# Side-chain requirements for a minibinder against an elongation factor-like protein

A binding site made of short strands and their connecting loops poses a mixed chemical problem. Nonpolar side chains lie among histidines, acidic residues and exposed backbone groups, so a partner must cover hydrophobic surface while replacing the hydrogen bonds that polar groups make with water. The site examined here belongs to a translation elongation factor-like protein from unclassified Elusimicrobiota. All structures and effects on binding are computed, not measured.

Target sequence: MTTKKDKNDANKKAGKPAGDLPRTPIADITPEQQIVGATFLGKVSHYFSHLHVFGVPLEAPLAVGDTIRVKGHTTDLTQKVEHMQVDHLSVQSAAPGETAAVQVADKVRPGDAVYKV

Starting minibinder, 64 residues: QYGNSFFDRPNPADEDMESMRQVYLEMEGSGKPFTERQRRFYEFLRRRIAAWKKRLRRRRLAAQ

The two are predicted to dock like this:
């Protein structure tokens, strides 16, 4: 007898509600994630802990040499983008709508907010 | 040929392979057509995941 348990862990509650993602982003970010005056780039979608890389679907342009800050409940780091890839190829810049893979010096978590500062 | 892809390491750790598999599933479920670059990345992920599943199976068999 299968109990239907949903799902998904269901609980991802908010898995991807149509209403709030990639929109005016500041309202969906906790106060500790907000950075006044910085350009919001997107939220971390994946983290590769042994590769030291995170992915971020971009909502604004990002280039090698830019400085980013990643903020979340347990995360606050600032670093220069030294190496970035899109679709597993090294690039010097990435556009909104692309997902950038960015090498990072410390751990980040999915859902952390990423800013260009 | 494309030199230093972050994902091109031999035998990535299981935790990173799980994250690659989630990327693969998100690409598959997106419903958008792939660019040629995206299609090549999707096929790269598929091959890496298949190889990883073989290693997991071998590891499990070797433990018993």
């Amino acid at each position: 007898m299968t109990t239907k348990k949903d799902k998904n862990d269901a609980n991802k509650k908010a898995g991807k509600p149509a209403g709030d993602l990639p929109r005016t982003p500041i309202a969906d970010i906790t106060p500790e994630q907000q950075i006044v005056g910085a350009t919001f780039l997107g939220k971390v979608s994946h983290y590769f802990s042994h590769l030291h890389v995170f992915g971020v679907p971009l909502e604004a342009p990002l280039a090698v040499g830019d400085t980013i800050r990643v903020k979340g409940h347990t995360t606050d780091l600032t670093q220069k983008v030294e190496h970035m890839q899109v679709d597993h190829l090294s690039v010097q810049s990435a556009a909104p709508g692309e997902t950038a893979a960015v090498q990072v010096a410390d751990k980040v978590r999915p859902g952390d907010a990423v800013y260009k500062v | 040929q494309y030199g230093n892809s972050f994902f091109d390491r031999p035998n990535p750790a299981d935790e990173d392979m799980e994250s690659m598999r989630q990327v693969y599933l998100e690409m598959e479920g997106s419903g958008k057509p792939f660019t040629e670059r995206q299609r090549r990345f999707y096929e790269f992920l598929r091959r890496r995941i298949a190889a990883w599943k073989k290693r997991l199976r071998r590891r499990r068999l070797a433990a018993q």

The binder meets the target through an N-terminal loop and two helices. Its loop runs across target residues including Leu51, Val53 and Gln85. Its first helix lies along the target segment from His46 to Leu51, and its second faces the target loop bearing Asp87, His88 and Leu89. Each candidate carries script-chosen binder mutations and is compared with its parent, the best design so far, called the incumbent.

## The N-terminal loop and the helix contacts

With Phe7Ile+Asp16Glu, predicted affinity for the target falls sharply. In the incumbent, binder Phe7 rests against target Phe48 and Leu51, while Asp16, in the first helix, hydrogen-bonds to the backbone of target Ser49, His50 and Leu51. The candidate has no reliably modelled binding mode, so the loss of the ring cannot be separated from the lengthening of the acid.

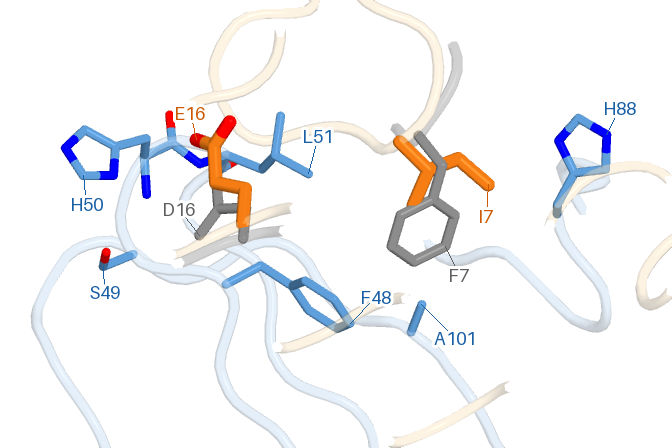
Phe7Ile+Asp16Glu is overlaid on the earlier pose near target Phe48, Ser49, His50 and Leu51, with old side chains gray, new ones orange and target residues blue. In every panel, a dashed line is a polar contact in that particular model; the text follows the consensus of the predictions, so the two can differ.

Once Asp16Ser is introduced alone, the modelled interaction weakens greatly, and the binder's placement becomes uncertain. A carboxylate is well suited to accepting hydrogen bonds from consecutive backbone amides. Serine, shorter and neutral, probably cannot span the same stretch of target loop.

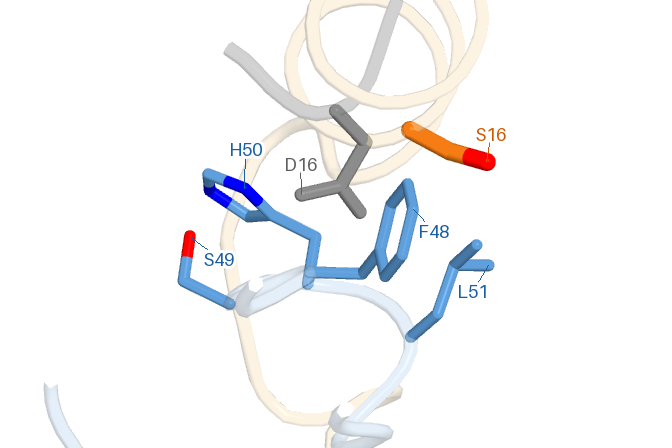
Asp16Ser is overlaid on the earlier pose beside target Phe48, Ser49, His50 and Leu51.

A pair of first-helix mutations, Asp16Val+Val23Thr, is predicted to weaken binding severely. Valine has no side-chain acceptor for the target backbone, and threonine puts a hydroxyl where binder Val23 touches target His46. No dependable complex emerges, although the preceding candidate suggests that losing Asp16 could suffice.

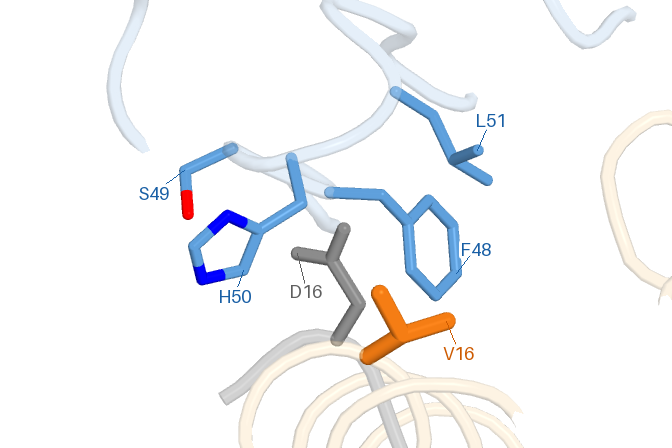
Asp16Val is shown with target Phe48, Ser49, His50 and Leu51.

For Met20Arg+Phe44Tyr, computed binding deteriorates steeply against the incumbent. Binder Met20, in the first helix, normally lies against target Phe48, and Phe44, in the second, against target His88. Both mutations add polarity to a packing contact, but without a credible arrangement of the chains neither can be singled out.

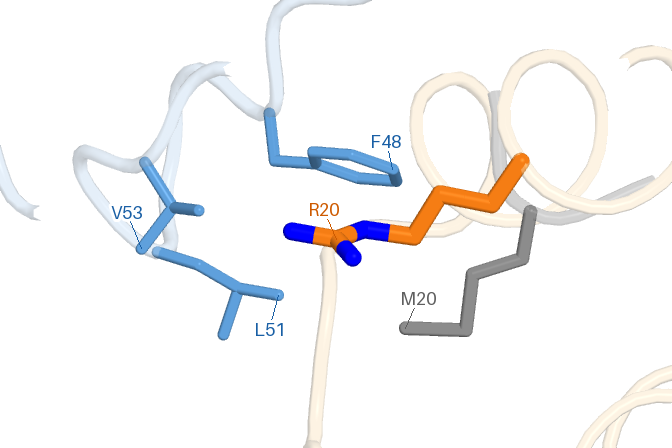
Met20Arg is overlaid on the earlier pose near target Phe48, Leu51 and Val53.

With Phe6Met, affinity is expected to drop far below the incumbent's. Phe6 projects from the binder loop onto target Val53, His83, Gln85, Ala101 and Gln103, and it also makes a backbone hydrogen bond with Gln85. The candidate cannot be placed with confidence. Methionine is hydrophobic too, which suggests that this surface needs the shape of the flat, rigid ring.

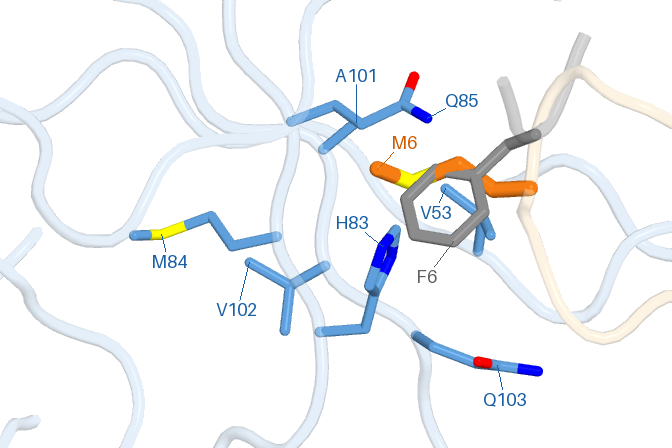
Phe6Met is shown among target Val53, His83, Gln85, Ala101 and Gln103.

Once Phe7Tyr+Phe41Asn is introduced, the predicted interaction weakens. Binder Tyr7 keeps target Phe48 and Leu51 and adds His88, Asn41 in the second helix still touches target Asp87 and His88, and binder Asn4 gains a backbone hydrogen bond with target Ser90. These contacts do not explain the decline, though asparagine may bury less surface than the ring it replaces.

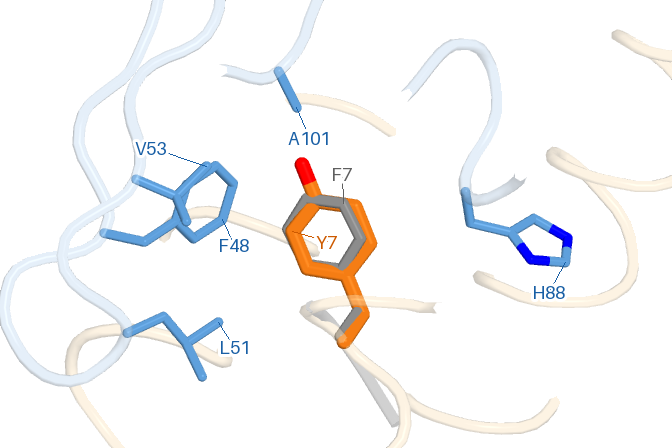
Phe7Tyr is shown with target Phe48, Leu51, Val53 and His88.

## The first helix over target His46 and Phe48

A single first-helix mutation, Ser19Met, is predicted to strengthen binding. Binder Ser19 hydrogen-bonds to the backbone of target Tyr47 and touches Phe48, whereas methionine gives up that bond and lies against both His46 and Phe48. Binder Glu15 also gains contact with target His50. Covering the target's rings appears to be worth more than the serine hydrogen bond, and this candidate becomes the incumbent.

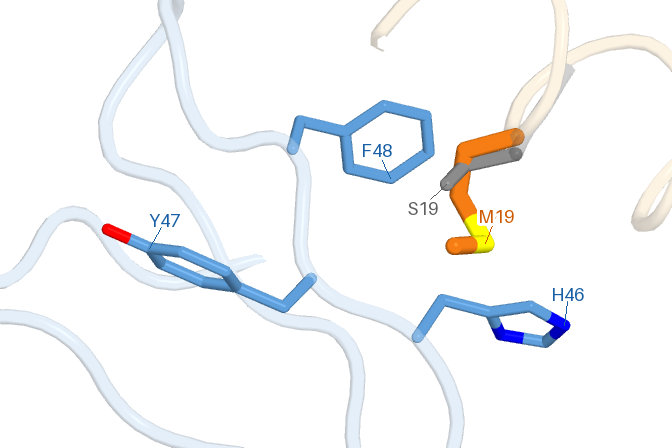
Ser19Met is shown with target His46, Tyr47 and Phe48.

For Arg9Gln+Met19Pro, computed binding holds roughly steady. Gln9 in the binder loop retains target Leu51, and Pro19 retains target His46 and Phe48, so these contacts do not seem to require the original side chains. Binder Ser5 gains a hydrogen bond to target Gln85 and binder Phe7 reaches target His88, perhaps offsetting the separation of binder Met20 from target Phe48. Neither mutation is carried forward.

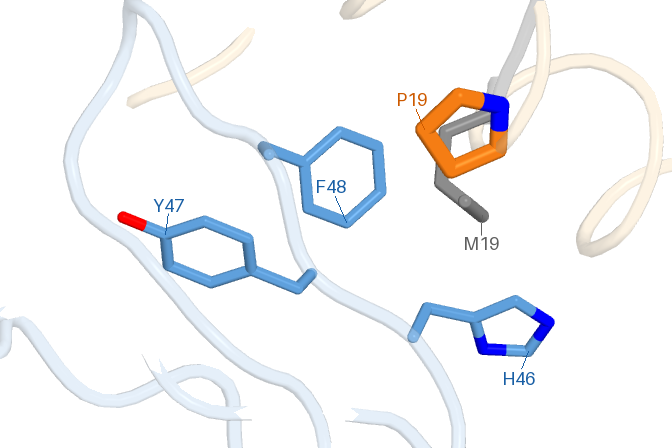
Met19Pro is shown with target His46, Tyr47 and Phe48.

## The strand surface and its surroundings

With Phe6His+Arg37Asn, predicted affinity decreases sharply, and no clear binding mode remains. Histidine puts a smaller, more polar ring on the target's strands. Asparagine removes the charge of second-helix Arg37, which in the incumbent forms salt bridges with target Asp87 and Glu98. Either change could be costly.

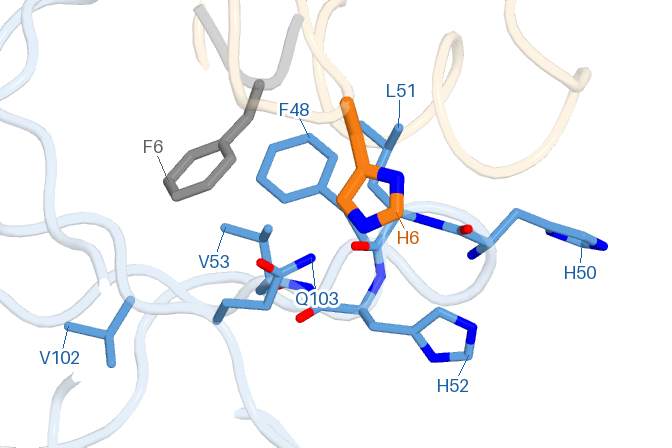
Phe6His is overlaid on the earlier pose near target Phe48, Leu51, Val53 and Gln103.

Once Phe6Met+Glu15Ile is introduced, the modelled interaction becomes much weaker and its geometry unreliable. Isoleucine replaces a first-helix acid that touches target His50. Because Phe6Met alone produces a large predicted loss, this result says little about binder position 15.

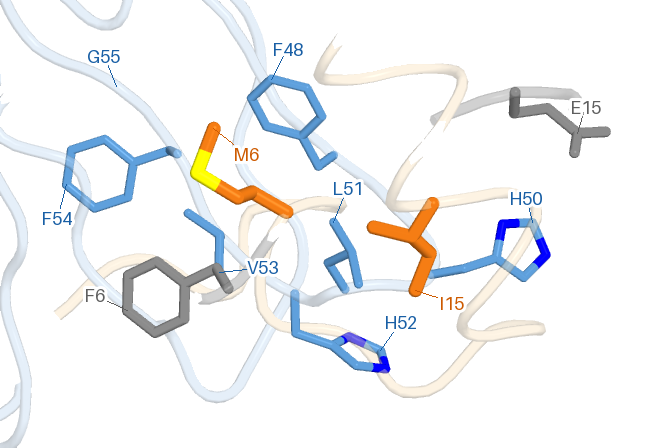
Phe6Met+Glu15Ile is overlaid on the earlier pose near target Phe48, His50, Leu51 and Val53.

Paired loop and first-helix mutations, Asn4Tyr+Glu26Asn, are expected to weaken binding. Binder Tyr4 preserves the backbone hydrogen bond with target Gln85, and Asn26 still hydrogen-bonds to target His46. The contacts leave the loss unexplained, although a shorter, neutral amide could be a poorer partner for histidine than glutamate is.

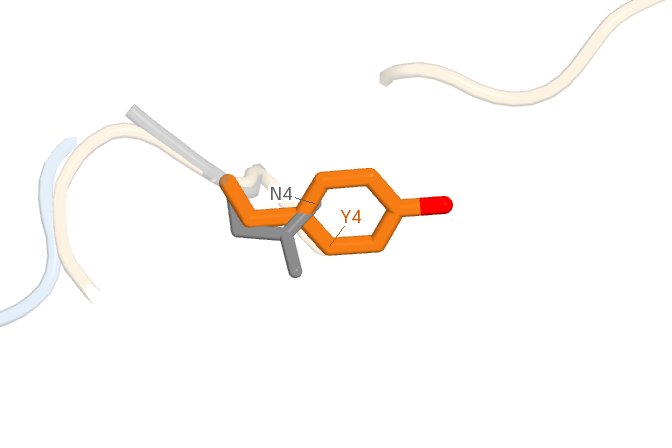
Asn4Tyr is shown with no target residue close enough to be drawn.

For Phe6Gln, computed binding deteriorates greatly, leaving the binder without a well-defined position. Glutamine offers a flexible polar chain where phenylalanine covers target Val53, Ala101 and their neighbours. Together with the methionine result, this points to a need for both ring shape and nonpolar surface.

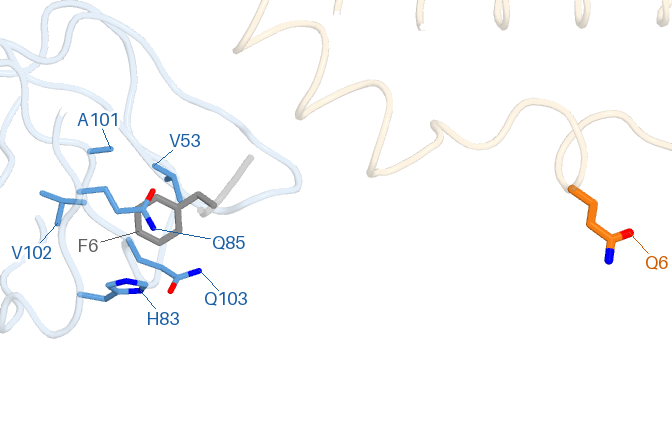
Phe6Gln is overlaid on the earlier pose among target Val53, His83, Gln85, Ala101 and Gln103.

## The two helices, from target His46 to His88

With Met19Thr+Glu28Lys, affinity is predicted to increase. Binder Thr19 contacts target His46 and Phe48 as methionine does, while position 28, further along the first helix, has no persistent target contact before or after. A compact side chain may cover the rings at less cost in flexibility, or the charge reversal may act indirectly, but the contacts do not settle the matter. Both mutations pass into the incumbent.

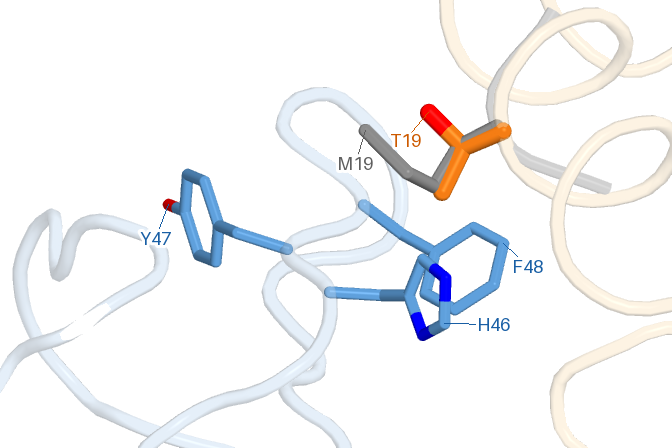
Met19Thr is shown with target His46, Tyr47 and Phe48.

Once Asp8Asn+Arg40His is introduced, the modelled interaction strengthens. In the second helix, His40 forms a hydrogen bond to target His88, where arginine makes no lasting contact. In the binder loop, Asp8 only grazes target His88, and Asn8 has no stable partner on the target. Binder Tyr2 also gains packing against target His88 and Leu89, as does binder Phe7 against His88. The pair is carried forward.

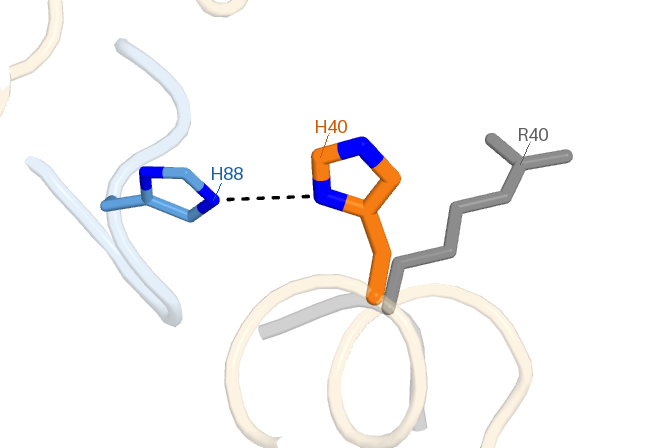
Arg40His is shown with target His88.

A combination spanning the loop and first helix, Phe6His+Glu26Leu, is predicted to weaken binding severely. Leucine cannot reproduce the hydrogen bond from binder Glu26 to target His46, and histidine again displaces the phenyl ring at position 6. The complex is too uncertain to apportion the loss.

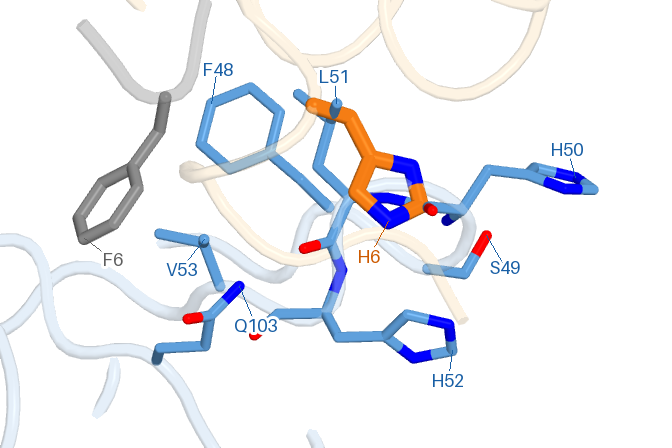
Phe6His is overlaid on the earlier pose near target Phe48, His50, Leu51 and Val53.

For the reversion His40Arg, computed binding declines against the incumbent. The hydrogen bond to target His88 disappears, and arginine finds no consistent substitute. Since binder Asn8 is retained, this comparison isolates a benefit of His40, whose compact imidazole probably meets the target histidine at a more suitable distance and angle.

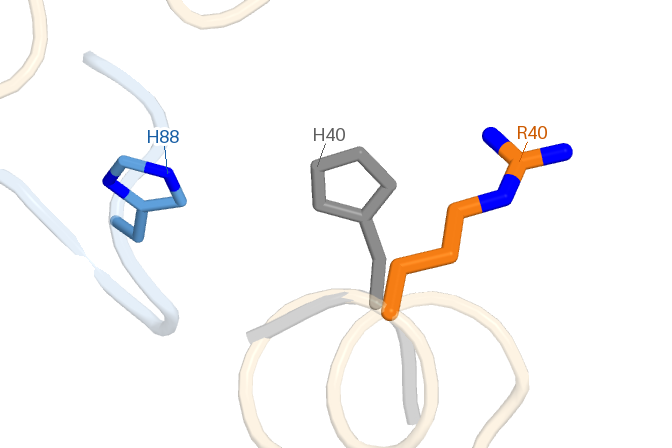
His40Arg is shown with target His88.

## The target loops at Ser49 and Asp87

With Asp16Thr, expected affinity falls steeply, and the model settles on no trustworthy complex. Threonine, like serine, offers a hydroxyl in place of the carboxylate that engages the backbone of target Ser49 through Leu51. A small polar side chain is apparently not enough here.

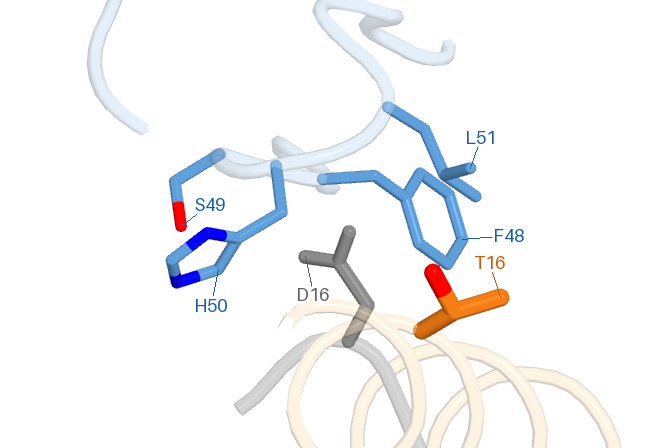
Asp16Thr is overlaid on the earlier pose beside target Phe48, Ser49, His50 and Leu51.

Once Gln38Val is introduced, the predicted interaction weakens greatly and the binding mode is in doubt. Binder Gln38 makes only glancing contact with target Asp87, which does not account for so large an effect. The β-branched valine might disturb the second helix or sit poorly near the target's acid.

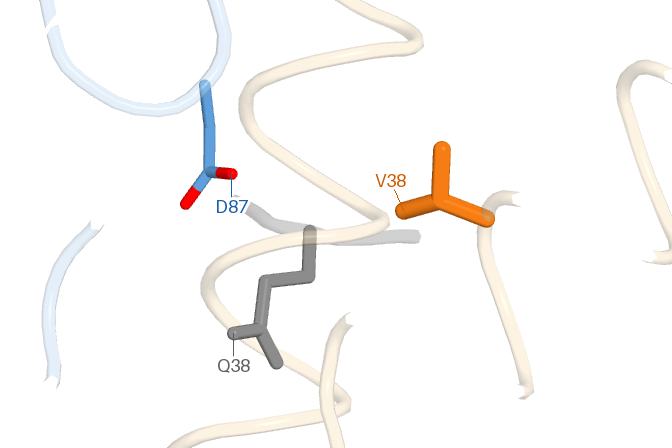
Gln38Val is overlaid on the earlier pose near target Asp87.

The double mutation Phe6Tyr+Asp16Gly is computed to weaken binding by a wide margin, with no convincing placement of the binder. Glycine removes the side chain that engages the target's Ser49 loop, and tyrosine adds a hydroxyl to the ring lying on the strands. Losing Asp16 could explain the result, so tolerance for tyrosine remains unresolved.

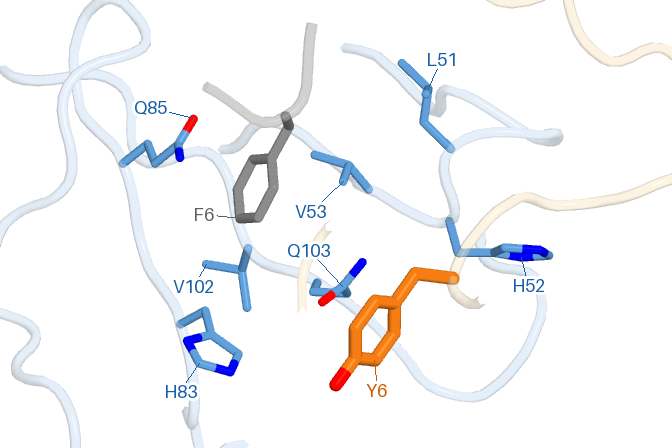
Phe6Tyr is overlaid on the earlier pose near target Val53, His83, Gln85 and Gln103.

## The interface as a whole

The best design carries Asp8Asn+Ser19Thr+Glu28Lys+Arg40His. Its predicted binding is far better than that of the starting minibinder, and its interface is modelled with confidence.

Final sequence: QYGNSFFNRPNPADEDMETMRQVYLEMKGSGKPFTERQRHFYEFLRRRIAAWKKRLRRRRLAAQ

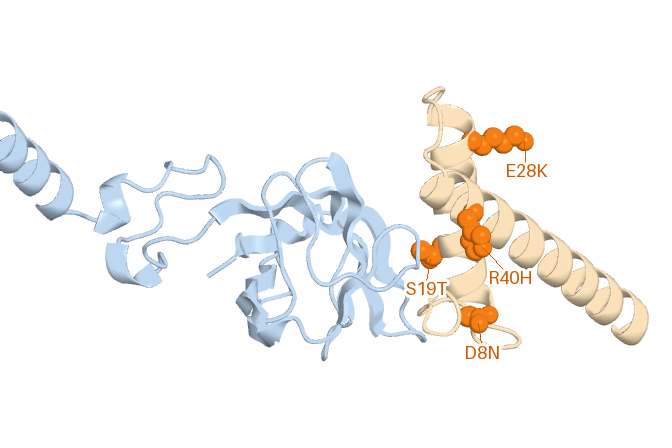
The whole final complex is shown with the target pale blue, the binder pale orange and side chains that differ from the start as orange spheres.

The predictions favor a binder built on Phe6 and Asp16. The former lays a nonpolar ring on the target strands around Val53 and Ala101, and the latter presents a short carboxylate to the backbone of target Ser49 through Leu51. Every candidate altering either fares far worse, including those with only methionine or glutamine at position 6, or only serine or threonine at position 16.

Around these anchors, the predictions favor a side chain at binder position 19 that covers both target His46 and Phe48, with threonine doing best in the company of Lys28. They also favor histidine at position 40 as a hydrogen-bond partner for target His88, which is surrounded by binder Tyr2, Phe7, Phe41 and Phe44. Evidence from paired mutations, necessarily weaker, supports keeping binder positions 7, 20, 41 and 44 nonpolar and retaining Glu26. The changes to avoid are valine at position 38 and, above all, loss of the phenyl ring at position 6 or the aspartate at position 16.